Client: Which surface of the target does this binder cover?

Consultant: It lies across a set of strands and their neighboring loops, where hydrophobic and aromatic side chains sit beside basic ones, and reaches over to a helix. The target is mouse mitochondrial cytochrome c oxidase subunit 5B.

Client: Here is the target sequence: ASGGGVPTDEEQATGLEREIMIAAQKGLDPYNMLPPKAASGTKEDPNLVPSISNKRIVGCICEEDNCTVIWFWLHKGESQRCPNCGTHYKLVPHQMAH

And here is the starting design, a three-helix minibinder of 71 residues: GKKARRERLKKIIRTISEIADILEIHLERTGSKRSVRRLFRRLKAIFIRMFGEDPQALNALYSAYGMLMAQ

The two are predicted to dock like this:
């Protein structure tokens, strides 16, 4: 911090916390939440899920009338199937818009 | 309508998945579940601003959050 002293824990936490909040806000921005392209959920046309990590929690609404969401871990690699309905999901690299 | 309600649920699910992804990355960076809990409180506040205090949406959020924190 100012004066060349050791930064306080609050100052360091605020900086990291602020970066996380900015990234979170960008990821939760309605303009960044574009509707996904329709996919059939087959092996050849899986639901694509972007991530910058090697895994991501994914929610599946297995039936049109079902209000229960099935949550599972989707790992990078070959497409995976929802444990309840079998619809295919594939983790893909998160692309920066620019 | 029924289509509008389903589209809202899809948006909620995508948003929750984004929140969980942010929390996972934060956990990887910090190694601290305590820090993740603090961040979750802030992300939950944003989530509530987006969707209101909708019990179904909040239950879904906590289901995903619980799954992340169980690892």
């Amino acid at each position: 911090a100012s004066g060349g002293g050791v930064p306080t824990d609050e100052e360091q936490a605020t900086g990291l916390e602020r970066e996380i909040m900015i990234a979170a806000q960008k990821g939760l921005d309605p303009y960044n939440m574009l509707p996904p392209k329709a996919a059939s959920g087959t092996k050849e046309d899986p639901n694509l899920v972007p991530s910058i990590s090697n895994k991501r929690i994914v929610g599946c609404i297995c039936e049109e009338d079902n209000c229960t969401v099935i949550w599972f871990w989707l790992h990078k690699g070959e497409s995976q199937r929802c444990p309840n309905c079998g619809t295919h999901y594939k983790l893909v690299p998160h692309q920066m818009a620019h | 309508g029924k289509k509008a309600r389903r589209e809202r649920l899809k948006k909620i699910i995508r948003t929750i998945s984004e929140i969980a992804d942010i929390l996972e990355i934060h956990l990887e960076r910090t190694g601290s579940k305590r820090s993740v809990r603090r961040l979750f409180r802030r992300l939950k506040a944003i989530f509530i601003r987006m969707f209101g205090e909708d019990p179904q949406a909040l239950n879904a959020l906590y289901s995903a959050y619980g799954m992340l924190m169980a690892q």

What kind of evidence do we have?

Consultant: All structures and changes in binding are computed predictions, not measurements. Each design is compared with the baseline, the best one so far.

Client: What happens with I13W, R14Y, M67L and Q71E in the binder?

Consultant: That design is far less likely to bind, by the model. Binder Ile13 rests against the target's Gly59, Ile61, Val69 and Trp71. Tryptophan there loses Gly59 and Trp71, and nearby binder Ser17 loses its hydrogen bonds to target Arg56 and the Ile57 backbone. The large ring may hold the helix off the strands, although the mutations cannot be judged separately. A salt bridge from binder Glu71 to target Lys55 does not rescue the design, and the start remains the baseline.

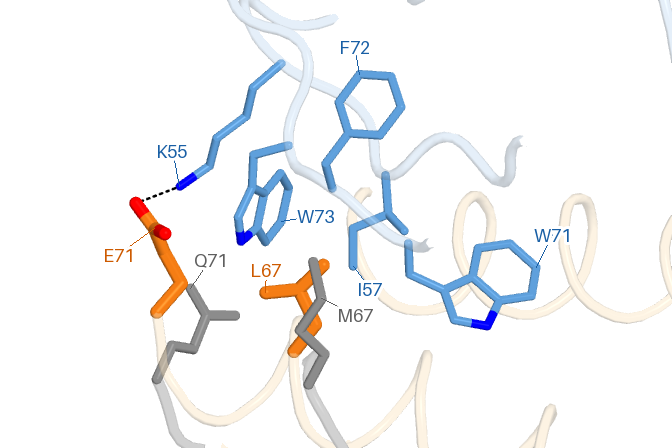
M67L and Q71E with target Lys55, Ile57 and Trp73, showing old side chains in gray, new ones in orange and target residues in blue. Dashes in these pictures mark polar contacts in a single prediction; the text follows the consensus of the predictions, so the two can differ.

Client: And I16V alone?

Consultant: The model rates it more likely to bind, so it becomes the baseline. Both side chains touch target Trp71, so the contacts do not explain the gain. Valine is one carbon smaller and may fit more comfortably against the ring.

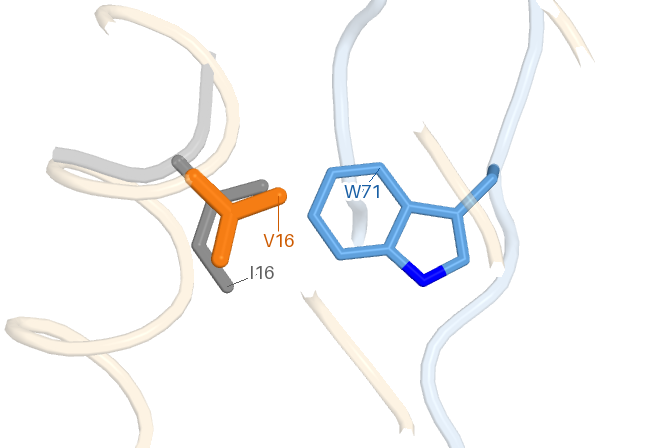
I16V beside target Trp71.

Client: How about E18Y with L68I?

Consultant: Binding is predicted to be less likely, and neither is kept. Binder Glu18 forms a salt bridge with target Arg56. Tyrosine instead hydrogen-bonds to target Glu19 and leans on Ile20 and Pro30. Binder Ile68 meets target Ile57 and Trp73 more fully than leucine does, but the binder moves and loses hydrogen bonds to target Ser51 and Ser53. The lost polar contacts plausibly outweigh the added packing.

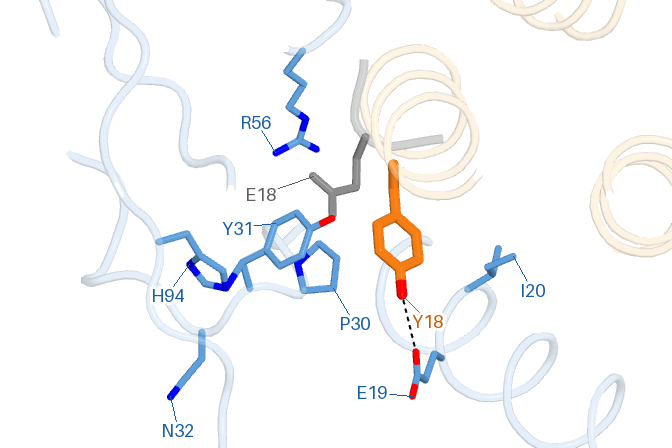
E18Y among target Glu19, Ile20, Pro30 and Arg56.

Client: What do D21E and M67L do?

Consultant: They probably make the design less likely to bind, by the model, so the baseline stands. Like aspartate, binder Glu21 pairs with target Ser51 and Arg56, and it adds a hydrogen bond to the Ile52 backbone. Binder Leu67 keeps methionine's partners. Any cost may lie elsewhere: binder Glu28 lets go of target Ser53, and binder Leu39 of target Ile20.

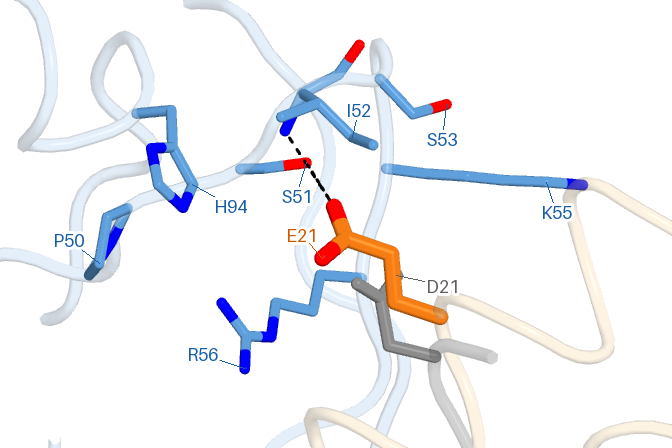
D21E with target Ser51, Ile52, Ser53 and Arg56.

Client: What about K2Q?

Consultant: It is about as likely to bind in the model, and is not adopted. Neither the baseline's lysine nor the glutamine holds on to the target consistently, which fits the lack of effect.

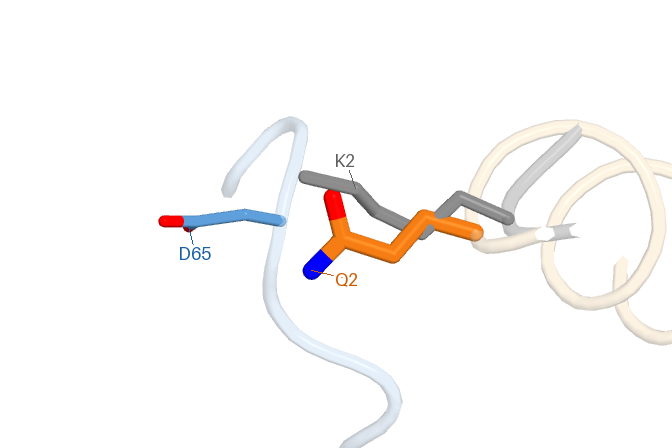
K2Q with target Asp65.

Client: How does S17E with D21Y fare?

Consultant: This pair is more likely to bind, by the model, and both join the baseline. Binder Ser17 hydrogen-bonds to target Arg56 and the Ile57 backbone, whereas the longer glutamate lies along Val58 and Trp71 and bonds to the Gly59 backbone. Binder Tyr21 gives up aspartate's salt bridge to target Arg56 and hydrogen bond to Ser51, but covers Ser51, Ile52 and Arg56 and bonds to the Ile52 backbone. Each new side chain combines packing with a backbone hydrogen bond, which may suit these strands, though their separate shares are unknown.

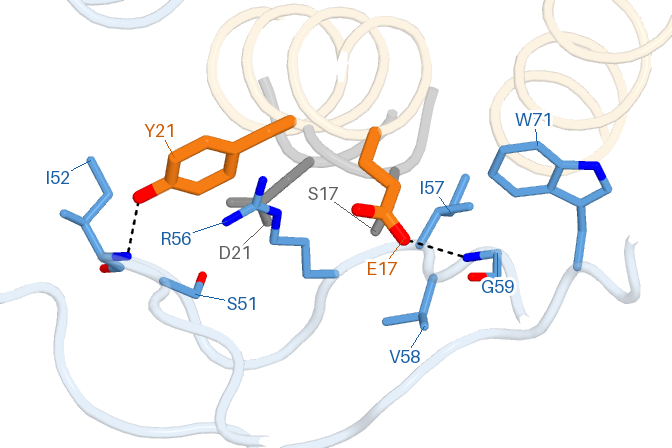
D21Y and S17E with target Ser51, Ile52, Arg56, Val58, Gly59 and Trp71.

Client: Suppose the mutations are E7W, K10S, S35Y and M50V.

Consultant: The predicted chance of binding is about the same, so the baseline holds. Binder Trp7 finds target Met33, binder Tyr35 finds target Asp9, and position 50 trades target Leu28 for Met21 and Ala24. However, binder Ser10 only grazes target Ile61, where lysine makes fuller contact, and the repositioned binder loses polar links to target Lys55 and Ser53. Gains and losses may cancel.

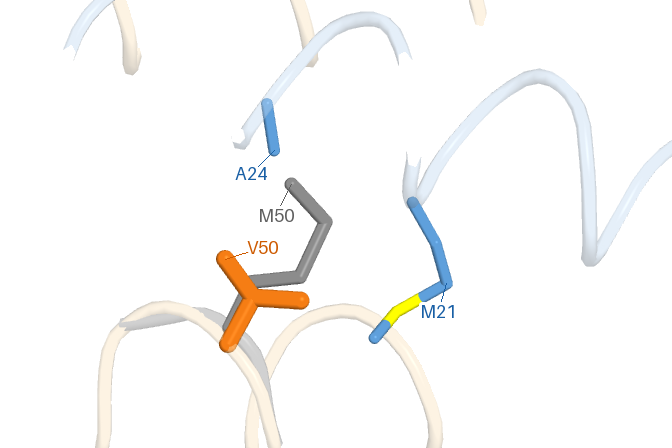
M50V near target Met21 and Ala24, with the old binder overlaid on the new pose.

Client: And E18N with M67L?

Consultant: By the model, it is hardly more or less likely to bind, and is set aside. Binder Asn18 replaces the salt bridge to target Arg56 with a hydrogen bond and touches Ile20 and Met33, while binder Leu67 keeps the same neighbors. This suggests that position 18 can do without its charge if it still engages the arginine.

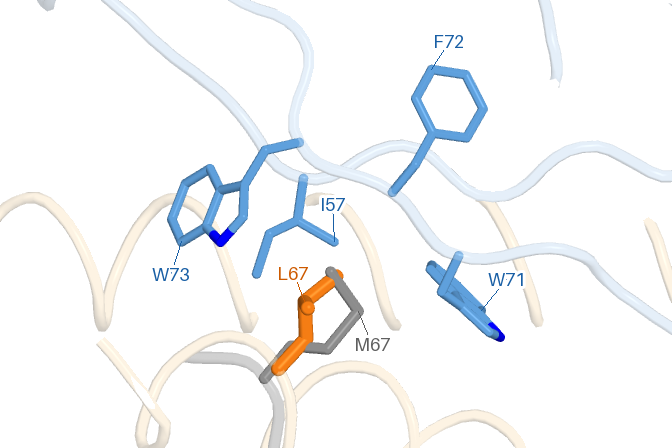
M67L against target Ile57, Trp71, Phe72 and Trp73.

Client: What comes of R14H, Y21H, S35R and M67L?

Consultant: The modelled likelihood of binding stays roughly level, and the baseline is unchanged. Binder His21 preserves tyrosine's hydrogen bond to the target's Ile52 backbone and its contact with Ser51 and Arg56, so another ring seems able to do similar work. Binder His14 retains target Pro35 but not Leu34, and binder Arg35 only brushes the target.

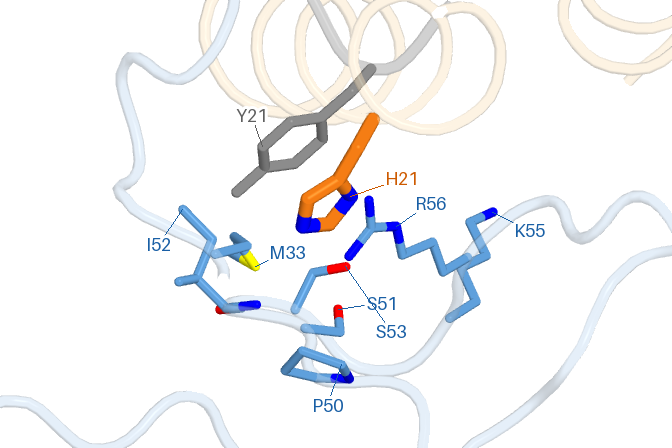
Y21H with target Met33, Ser51, Ile52 and Arg56.

Client: How does E24N with M67L compare?

Consultant: It comes out about equally likely to bind in the prediction, so the baseline stays. Binder Asn24 loses glutamate's salt bridge to target Lys55 but still touches Trp73, and leucine again matches methionine's contacts. That salt bridge appears dispensable, as exposed ones often are when water competes for the charges.

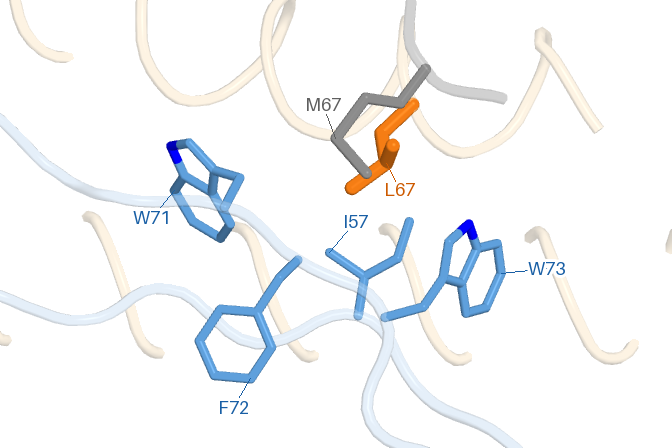
M67L beside target Ile57, Trp71, Phe72 and Trp73.

Client: What about I13V, E24N, H26E and M67L together?

Consultant: The model finds this design more likely to bind, and all four are carried forward. Since E24N with M67L makes little difference, I13V or H26E probably matters, perhaps in combination with them. Binder Val13 keeps the target's Gly59, Ile61, Val69 and Trp71 with less bulk. The binder resettles, bringing its Ala60 onto target Trp71 and its Leu68 onto target Trp73, so valine may let the third helix sit closer. Binder His26 only skims target Glu17 and its replacement has no lasting partner, but an indirect effect is possible.

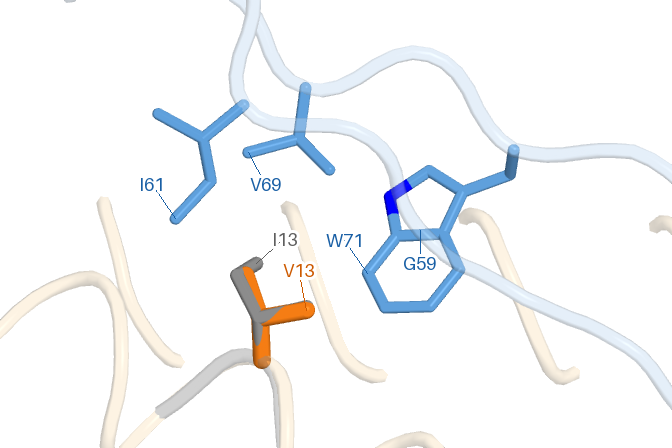
I13V among target Gly59, Ile61, Val69 and Trp71, with the old binder overlaid on the new pose.

Client: And E18N, A20M, N24Q and M50K?

Consultant: Binding is about as likely as before, by the model, and none is retained. Binder Gln24 adds hydrogen bonds to target Ser53 and the Lys55 backbone. Binder Met20 touches target Ile57 as alanine does, and binder Asn18 again bonds to target Arg56. Meanwhile the binder's Ala60 and Ser63 come away from target Trp71, possibly offsetting the new bonds.

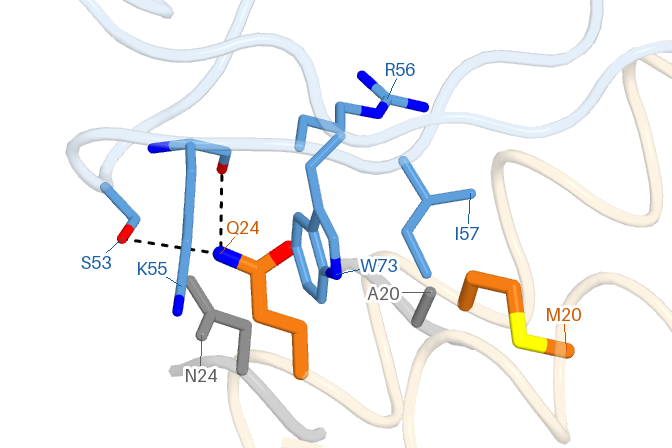
N24Q and A20M with target Ser53, Lys55, Ile57 and Trp73.

Client: What is the effect of Y21K, R49V, L67F and Q71Y?

Consultant: The design is predicted to be far less likely to bind, and is dropped. Binder Lys21 puts a positive charge beside target Arg56 and loses tyrosine's hold on Ser51 and Ile52, making repulsion a reasonable suspect. The binder's bulkier Phe67 and Tyr71 may contribute, the latter losing glutamine's hydrogen bond to target Lys55. In the altered pose, binder Val13 also parts from target Trp71.

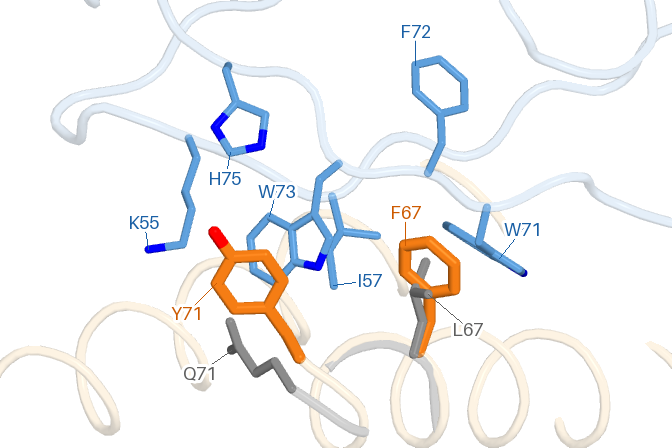
L67F and Q71Y with target Lys55, Ile57, Trp71 and Trp73, the old binder overlaid on the new pose.

Client: How about T15I with Y21E?

Consultant: That one is less likely to bind, by the model, so the baseline remains. Binder position 15 makes only glancing contact either way. Binder Glu21 hydrogen-bonds to target Ser51 and the Ile52 backbone, but lacks tyrosine's packing against them. Hydrogen bonds alone seem not to replace the ring.

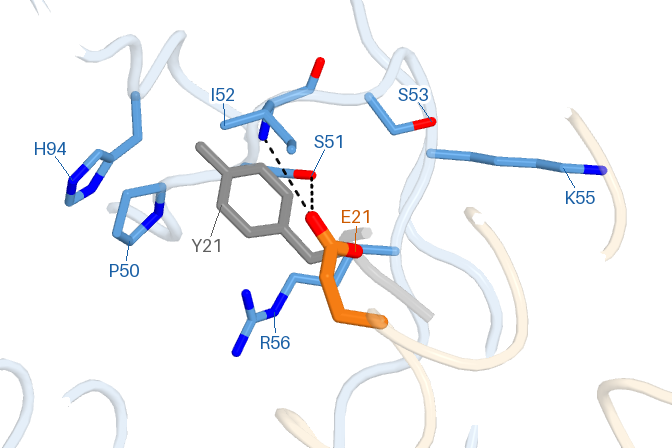
Y21E with target Ser51, Ile52 and Arg56.

Client: Which design ranks highest overall?

Consultant: The one carrying I13V, I16V, S17E, D21Y, E24N, H26E and M67L. By the model, it is far more likely to bind than the start, and its interface is predicted with confidence. Its sequence is: GKKARRERLKKIVRTVEEIAYILNIELERTGSKRSVRRLFRRLKAIFIRMFGEDPQALNALYSAYGLLMAQ

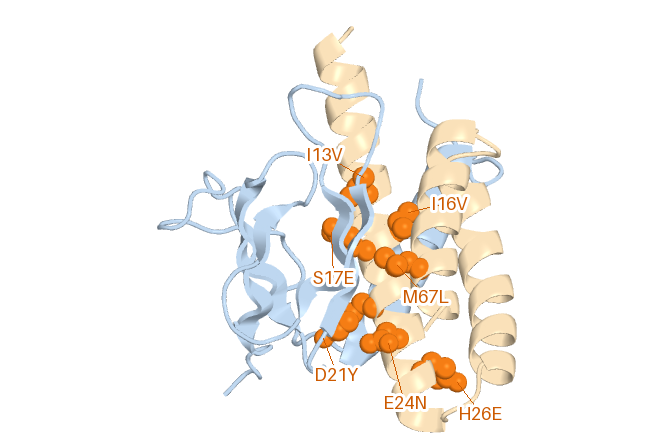
The whole final complex, with the target pale blue, the binder pale orange and side chains that differ from the start as orange spheres.

Client: So what does this target want from a binder?

Consultant: The predictions favor compact hydrophobic side chains over the target's Ile57, Val69, Trp71 and Trp73: valine at binder positions 13 and 16, and leucine or methionine at 67, supported by the binder's Ala60, Ala64 and Leu68. They also favor glutamate at 17 together with a ring at 21, tyrosine or perhaps histidine, each packing against the target while hydrogen-bonding to its backbone. At 18 they prefer glutamate or asparagine engaging target Arg56, whereas 24 accepts several polar side chains, and 2, 35 and 50 seem tolerant.

The warnings come from combined mutations, so they are less certain. The predictions argue against tryptophan at binder position 13, tyrosine at 18, and trading the ring at 21 for a charged side chain, especially a positive one beside target Arg56.